# Fitting an antibody to a helical face of YcnE

Small side chains and exposed leucines make an awkward surface for an antibody. The alanines, glycine and proline along such a face offer little to grip and no side-chain hydrogen bonds, while any polar group buried against them must pay for shedding its water. That is the problem posed by this mostly helical site on the monooxygenase YcnE from Burkholderiales.

Target sequence: MHYVFARITVKPEVAELAKSLLLDLVAKSRQHPGCMAYELFQQTEAPHVFQTVEHWKDKADAEAHMKTLHVGAALAAASPLLATGPEIVAYGRLA

Starting antibody Fv: VH: EVQLQESGPSLVKPSQTLSLTCSVTGDSVTNGQWSWIRKFPGNKLEYMGYIFFGGIIFYHPSLKSRISITRDTSKNQYYLQLNSVTTEDTATYYCASLTNYVWGAGTTVTVSS VL: DIVLTQSPATLSVTPGDSVSLSCRASQSVLKFLHWYQQKSHESPRLLIKYANQSLSGIPSRFSGSGSGTDFTLSINSVETEDFGMYFCQQLFSEPYTFGGGTKLEIK

Modelled complex:
């Protein structure tokens, strides 16, 4: 069991473009082998800030997912939109 | 206001390394995405690569074996190195920020003996 | 690589004409497409970002439309300073790619 949280902060004026891009990423990521869950959230008070909550069968599946062409494409499209670097961190579930 | 300016040689011999500098004012090279783009004779544009937050780098696959993009935060500059150049590398080279929507003025580099 | 095909290659017009320039992508780029103008001996100038968003300082006669694979740059009432090259660029997938350009020239 492997959990990954990614925080994605874009420039405020491109929040809707980023949302569309990230929803496309979610749809494709849910099809990836070993993806148990892939959810996307938008901060209610800061709509330019997004959070993924990802559940992978194991770390190897999450790493393979990061190397796919569609994730590479999402990074390419997101890069000019970002206000800061993405924060991608693995977590252990406690409850 | 963000400004970019390329500098480097205008003539490079085949098989040598092309080295260019982009000087940045108005933003830090540690922020956002910093790109190299070139325009060939005949008006074809090619996106060569970028350096991004945390040192994440992309290189065009056709250039990956011979391109290097680096930065120096103390000088607020980023660099292009292109090894083993041929006459096909003759182009106008631009530094650009797709985050800030700005391009440098460009520098023309001729590769010939 | 996503191929961008611009048409026509050359467009000869009289000042005051209204024109449309086409950019077609080999696969969907959503709205991740920019339009640039480049005059001789100048760097590219961004006119339209993300298919249809104007930049500050760009004349209102320039507008963009489209999404997915088919994009249009429209210039209402072409002025003499508008002659030059126009390029589209996609930023949806690496490598980012450019179209071959449309030359807008005086008739």
């Amino acid at each position: 069991m492997h959990y990954v949280f990614a925080r994605i902060t874009v420039k405020p004026e491109v929040a809707e473009l980023a949302k569309s891009l990230l929803l496309d990423l979610v749809a494709k990521s849910r099809q990836h082998p070993g993806c148990m869950a892939y959810e996307l959230f938008q901060q209610t008070e800061a709509p330019h800030v997004f959070q993924t909550v990802e559940h992978w069968k194991d770390k190897a599946d999450a790493e393979a997912h990061m190397k796919t062409l569609h994730v590479g494409a999402a990074l390419a499209a997101a890069s000019p939109l970002l206000a800061t670097g993405p924060e991608i961190v693995a977590y252990g579930r406690l409850a | 206001e963000v400004q970019l300016q390329e500098s480097g040689p205008s003539l490079v011999k085949p098989s040598q390394t092309l080295s260019l500098t982009c000087s940045v004012t108005g933003d830090s090279v540690t922020n956002g995405q910093w790109s190299w783009i070139r325009k060939f004779p005949g008006n074809k544009l090619e996106y060569m690569g970028y350096i991004f937050f945390g040192g994440i780098i992309f290189y065009h696959p056709s250039l990956k074996s011979r391109i290097s993009i680096t930065r120096d935060t103390s000088k607020n500059q980023y660099y292009l190195q292109l090894n083993s150049v041929t006459t096909e590398d003759t182009a106008t080279y631009y530094c650009a920020s797709l985050t800030n929507y700005v391009w440098g003025a460009g520098t023309t580099v001729t590769v010939s003996s | 690589d996503i191929v961008l095909t611009q048409s026509p290659a050359t467009l000869s017009v009289t000042p005051g004409d209204s024109v449309s320039l086409s950019c077609r992508a080999s696969q969907s780029v959503l709205k991740f497409l920019h339009w640039y103008q480049q005059k001789s001996h100048e760097s590219p100038r961004l006119l339209i970002k993300y298919a249809n968003q104007s930049l500050s300082g760009i004349p209102s006669r320039f507008s963009g439309s489209g999404s997915g694979t088919d994009f249009t740059l429209s210039i209402n009432s072409v002025e003499t300073e508008d002659f030059g090259m126009y390029f589209c660029q996609q930023l949806f997938s690496e490598p980012y790619t450019f179209g071959g350009g449309t030359k807008l020239e005086i008739k």

Antibody residues carry HC or LC for the heavy or light chain, and unprefixed residues belong to the target. Numbering runs sequentially along each chain, without an antibody numbering scheme. Every structure and outcome here comes from computation, not from an assay. Each mutant is built on, and compared with, the best design so far, called the incumbent.

## CDR-H3 and the light-chain loops

HC L98I, in CDR-H3, ranks lower than the starting design. It moves the side chain's branch point closer to the backbone. Neither version settles into a reliable position on the target, so contacts cannot explain the drop.

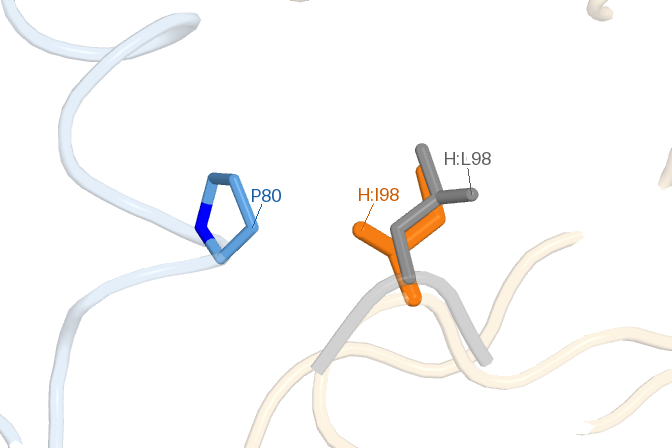
HC L98I near target P80, with the old side chain in gray, the new one in orange and target residues in blue. Dashes in these pictures mark polar contacts in a single prediction; the text counts only contacts that most of the models share.

LC L91Y, in CDR-L3, is predicted to bind more weakly. A larger, hydroxyl-bearing ring replaces leucine, but the binding geometry is uncertain both before and after.

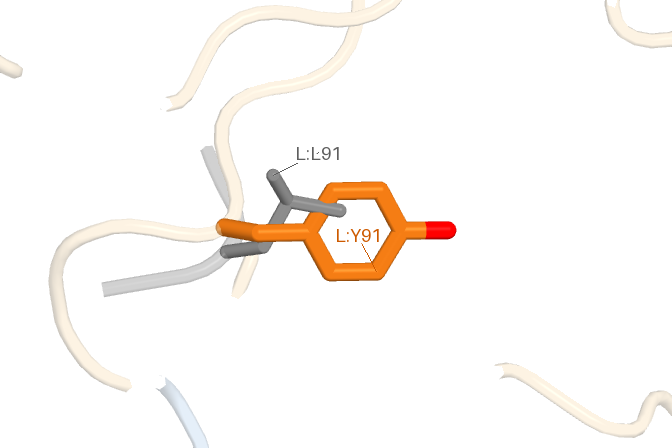
LC L91Y, with no target residue close enough to be drawn.

With LC Y50H, in CDR-L2, predicted affinity is lower. Histidine offers a smaller, more polar ring, though there is still no dependable complex in which to judge its fit.

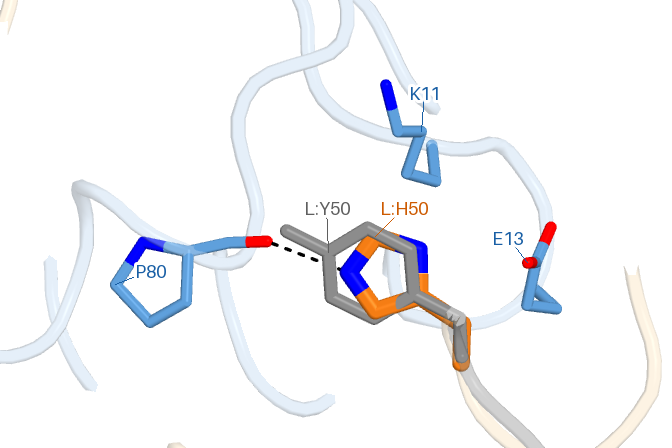
LC Y50H with target K11, E13 and P80, the old binder laid onto the new pose.

LC Y50L is predicted to be harmful. Leucine is hydrophobic but lacks tyrosine's flat face. The antibody's placement stays unresolved, and the starting design remains the incumbent.

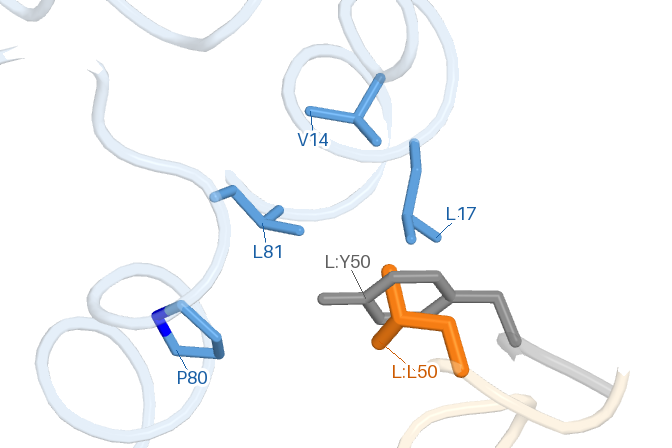
LC Y50L with target V14, L17, P80 and L81.

## CDR-H2 at position 52

HC F52I is predicted to bind more tightly and becomes the incumbent. The antibody now takes up a defined position, with HC I52 resting against S79. A compact, branched side chain may fit beside this helix more easily than a ring, although the phenylalanine has no trustworthy contacts for comparison.

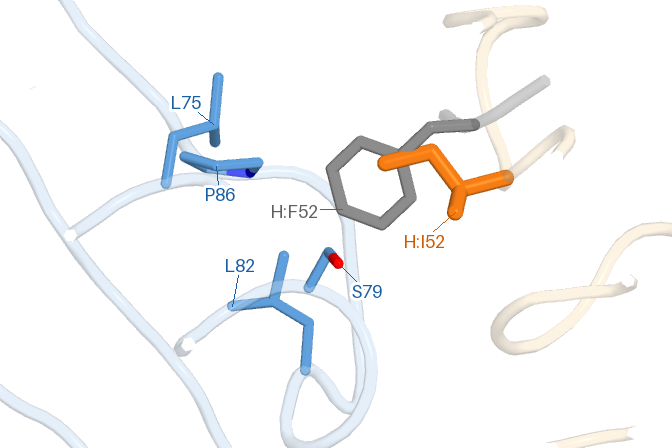
HC F52I with target L75, S79, L82 and P86.

## The light chain against the helices

LC Y50E ranks far lower. In the incumbent, the tyrosine lies against L17 and L81, and with glutamate the complex loses its defined arrangement. A carboxylate is plausibly a poor partner for leucines, which cannot replace the water around its charge.

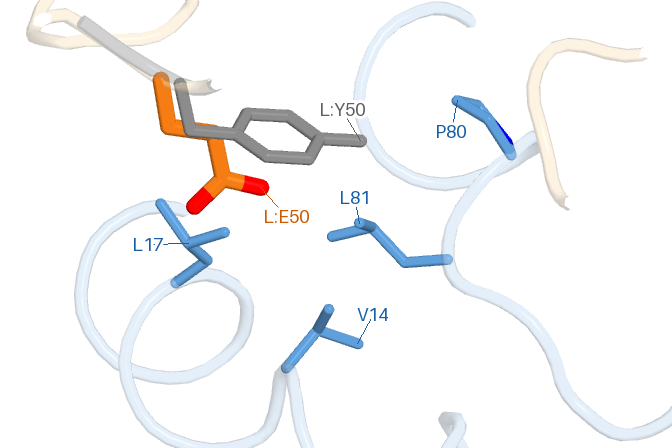
LC Y50E with target V14, L17, P80 and L81, the variant laid onto the earlier design's pose.

Predicted affinity is much lower for LC Q53L + L91W + S93V. Beforehand, LC Q53 grazes L17, LC L91 brushes A76, A77 and P80, and LC S93 sits against A73. Afterward, no reliable placement remains. Tryptophan may be too bulky here, but the mutations arrive together and none can be singled out.

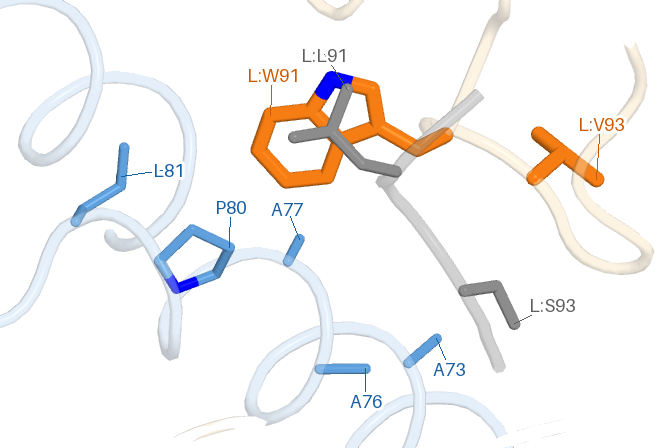
LC L91W + S93V with target A73, A76, A77, P80 and L81.

## CDR-H1 beside S79

HC Q33N ranks higher and is carried forward. Both amides hydrogen-bond to S79 and pack against P80, so the differences appear elsewhere: HC I52 and HC I56 now reach L75, and HC Y101 forms a hydrogen bond with K11. Making the same bond with a shorter side chain may let the heavy chain sit closer.

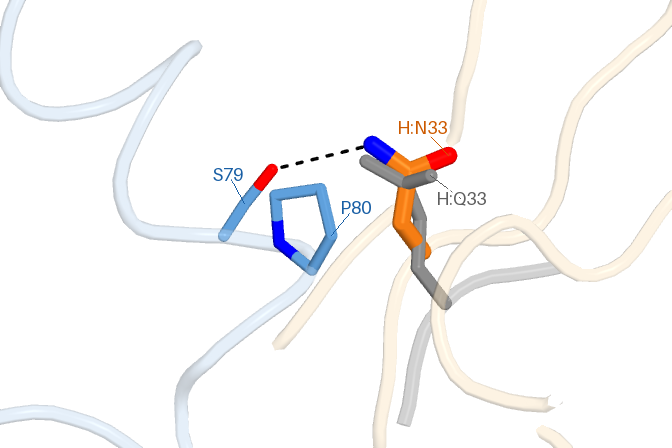
HC Q33N with target S79 and P80.

## CDR-L2 over L17 and L81

LC Y50M is predicted to bind far more weakly. The tyrosine's packing against L17 and L81 gives way to an uncertain complex. Since methionine is nonpolar, the result suggests that hydrophobicity alone is insufficient and that a broad, rigid shape matters.

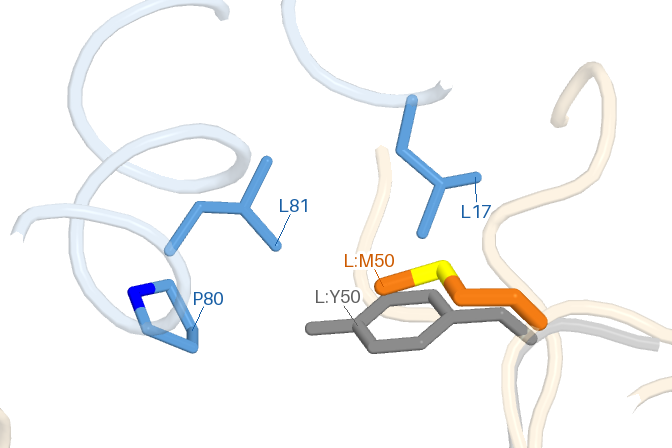
LC Y50M with target L17, P80 and L81, the variant laid onto the earlier design's pose.

## CDR-H2 and CDR-L1 around the site's edges

HC G54F is predicted to be helpful and joins the incumbent. Glycine makes no lasting contact, whereas phenylalanine lies against P86. HC N31 also gains packing on T84 and a hydrogen bond to the G85 backbone, and HC F53 meets S79, while HC T99 stops packing against K11. Aromatic rings pair well with proline, but replacing glycine also restricts the loop, and either effect could contribute.

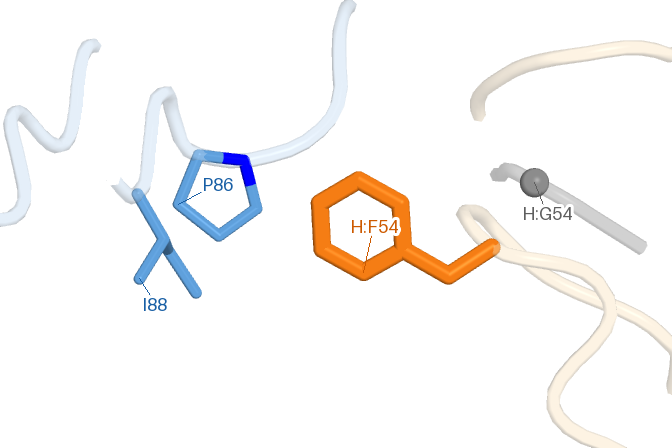
HC G54F with target P86 and I88.

HC Y50S + HC F58Y + LC L30R is predicted to bind far more tightly, and all three mutations are kept. HC Y50 only skims A76, and its serine replacement has no steady contact. HC F58 makes no consistent contact, while the tyrosine packs against G72 and A76 and hydrogen-bonds to their backbone. LC L30 likewise lacks a partner, but arginine hydrogen-bonds to S20 and forms a salt bridge with D24. Elsewhere, HC N31 shifts its packing from T84 to G85, which HC F53 leaves.

The arginine suits this polar patch, and the smaller serine may relieve crowding. This mutant alone cannot divide the credit.

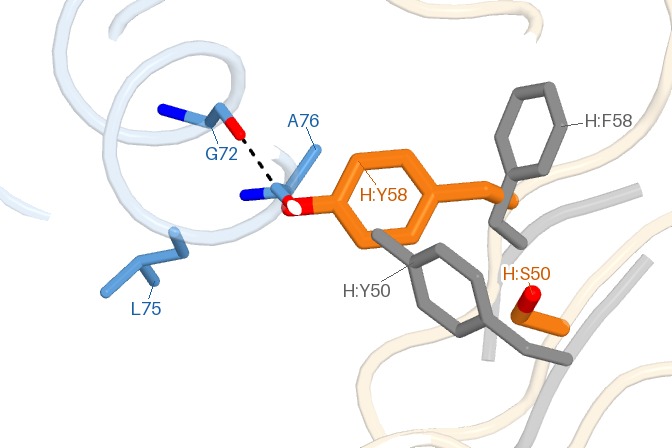
HC F58Y + Y50S with target G72, L75 and A76.

## CDR-H1 beside G85

HC N31Q leaves predicted affinity about the same, so the incumbent stands. Asparagine packs against G85, whereas the longer glutamine touches T84 and hydrogen-bonds to the G85 backbone. HC F53 regains contact with G85 too. This edge seems to accommodate either amide, with no clear reward for the added bond.

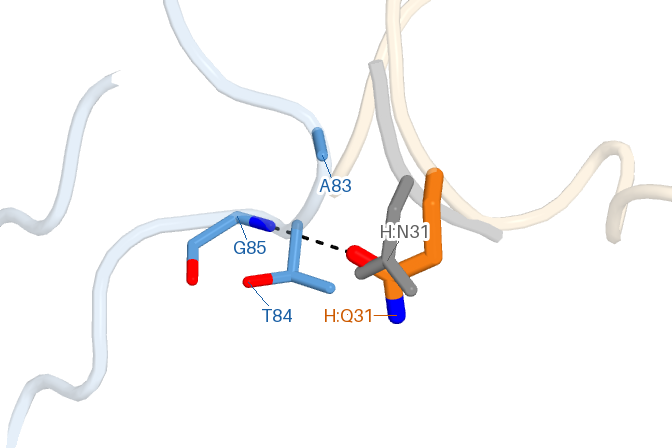
HC N31Q with target A83, T84 and G85.

## The tyrosines of CDR-L2 and CDR-H2

LC Y50F is predicted to be harmless, ranking about level, and is not adopted. Both rings cover V14, L17 and L81. HC L98 and HC T99 lose their packing on P80, and HC Y101 trades its hydrogen bond to K11 for packing, with little net effect. Set beside histidine, leucine, glutamate and methionine, this suggests that the six-membered aromatic ring matters and the hydroxyl is optional.

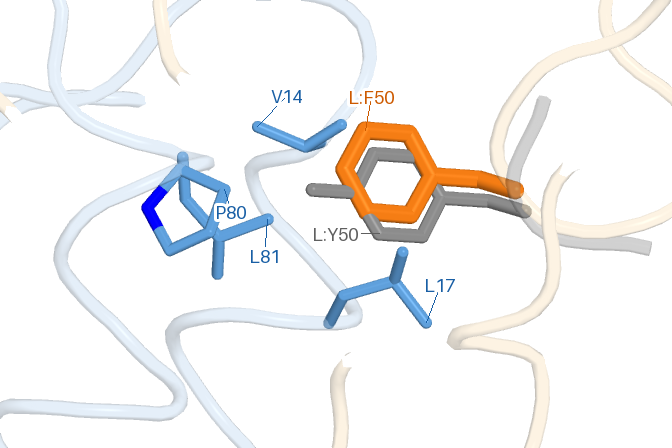
LC Y50F with target V14, L17, P80 and L81.

Reversing an earlier mutation with HC Y58F makes no appreciable difference to the ranking, and tyrosine stays. The backbone hydrogen bonds disappear, but phenylalanine still packs against G72 and A76 and also touches L75. The triple mutant's large predicted gain therefore probably owes more to HC Y50S, LC L30R or both than to this hydroxyl.

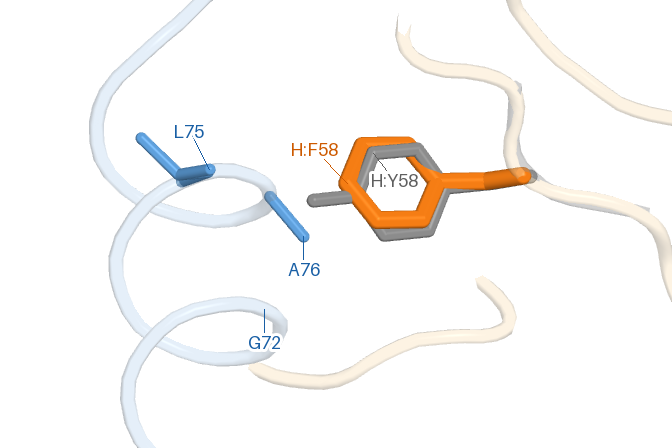
HC Y58F with target G72, L75 and A76.

## The heavy chain around P80 and P86

HC T99S, in CDR-H3, is predicted to bind about as tightly as the incumbent and is not kept. Serine gives up threonine's packing on P80 and its hydrogen bond to the S79 backbone. The bond from the residue's own backbone to K11 survives, and the lost contacts appear dispensable.

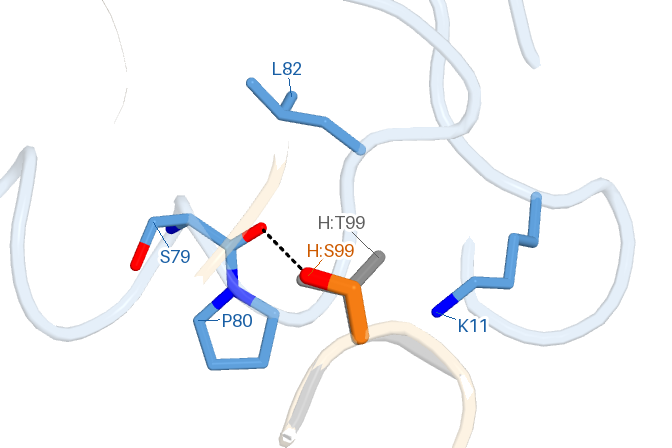
HC T99S with target K11, S79, P80 and L82.

For HC F54P, predicted affinity is essentially unchanged, and the incumbent is retained. Phenylalanine packs against P86 and I88, while proline has no steady partner, and HC F53 also loses contact with L75, S79 and L82. The contacts do not explain why so much can go at so little cost. Perhaps the earlier benefit of HC G54F comes from restraining a flexible glycine, which proline would also do, though the surrounding sequence has changed since that comparison.

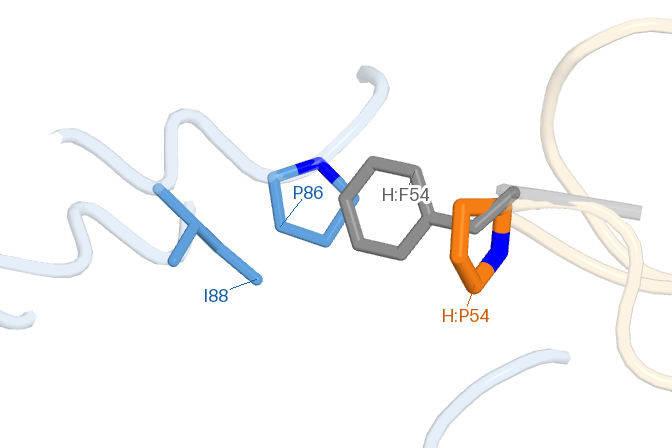
HC F54P with target P86 and I88.

## The whole interface

The best design carries HC Q33N + Y50S + F52I + G54F + F58Y together with LC L30R. It ranks far higher than the start, and its interface is predicted with confidence.

Final sequence: VH: EVQLQESGPSLVKPSQTLSLTCSVTGDSVTNGNWSWIRKFPGNKLEYMGSIIFFGIIYYHPSLKSRISITRDTSKNQYYLQLNSVTTEDTATYYCASLTNYVWGAGTTVTVSS VL: DIVLTQSPATLSVTPGDSVSLSCRASQSVRKFLHWYQQKSHESPRLLIKYANQSLSGIPSRFSGSGSGTDFTLSINSVETEDFGMYFCQQLFSEPYTFGGGTKLEIK

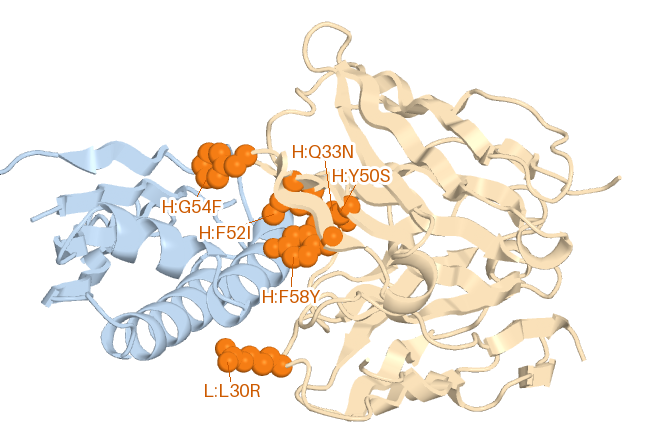
The final complex, with the target in pale blue, the antibody in pale orange and side chains that differ from the start as orange spheres.

The predictions favor aromatic cover for the hydrophobic patch around V14, L17, L21 and L81. Tyrosine or phenylalanine at LC 50 has the clearest support, with LC F32 and LC F92 packing alongside, untested. On the stretch from L75 to P80, compact side chains are preferred: isoleucine at HC 52 and asparagine at HC 33, which hydrogen-bonds to S79.

Around the rim, the modelled complex pairs LC R30 with D24 and LC K49 with E13. Arginine at LC 30 and serine at HC 50 are favored as a pair, since their effects are never separated. HC 31, 54, 58 and 99 each tolerate the alternative tried, although phenylalanine outranks glycine at HC 54.

The predictions argue against histidine, leucine, glutamate or methionine at LC 50, and against LC Q53L + L91W + S93V as a set. With less structural support, they also favor keeping leucine at LC 91 and HC 98.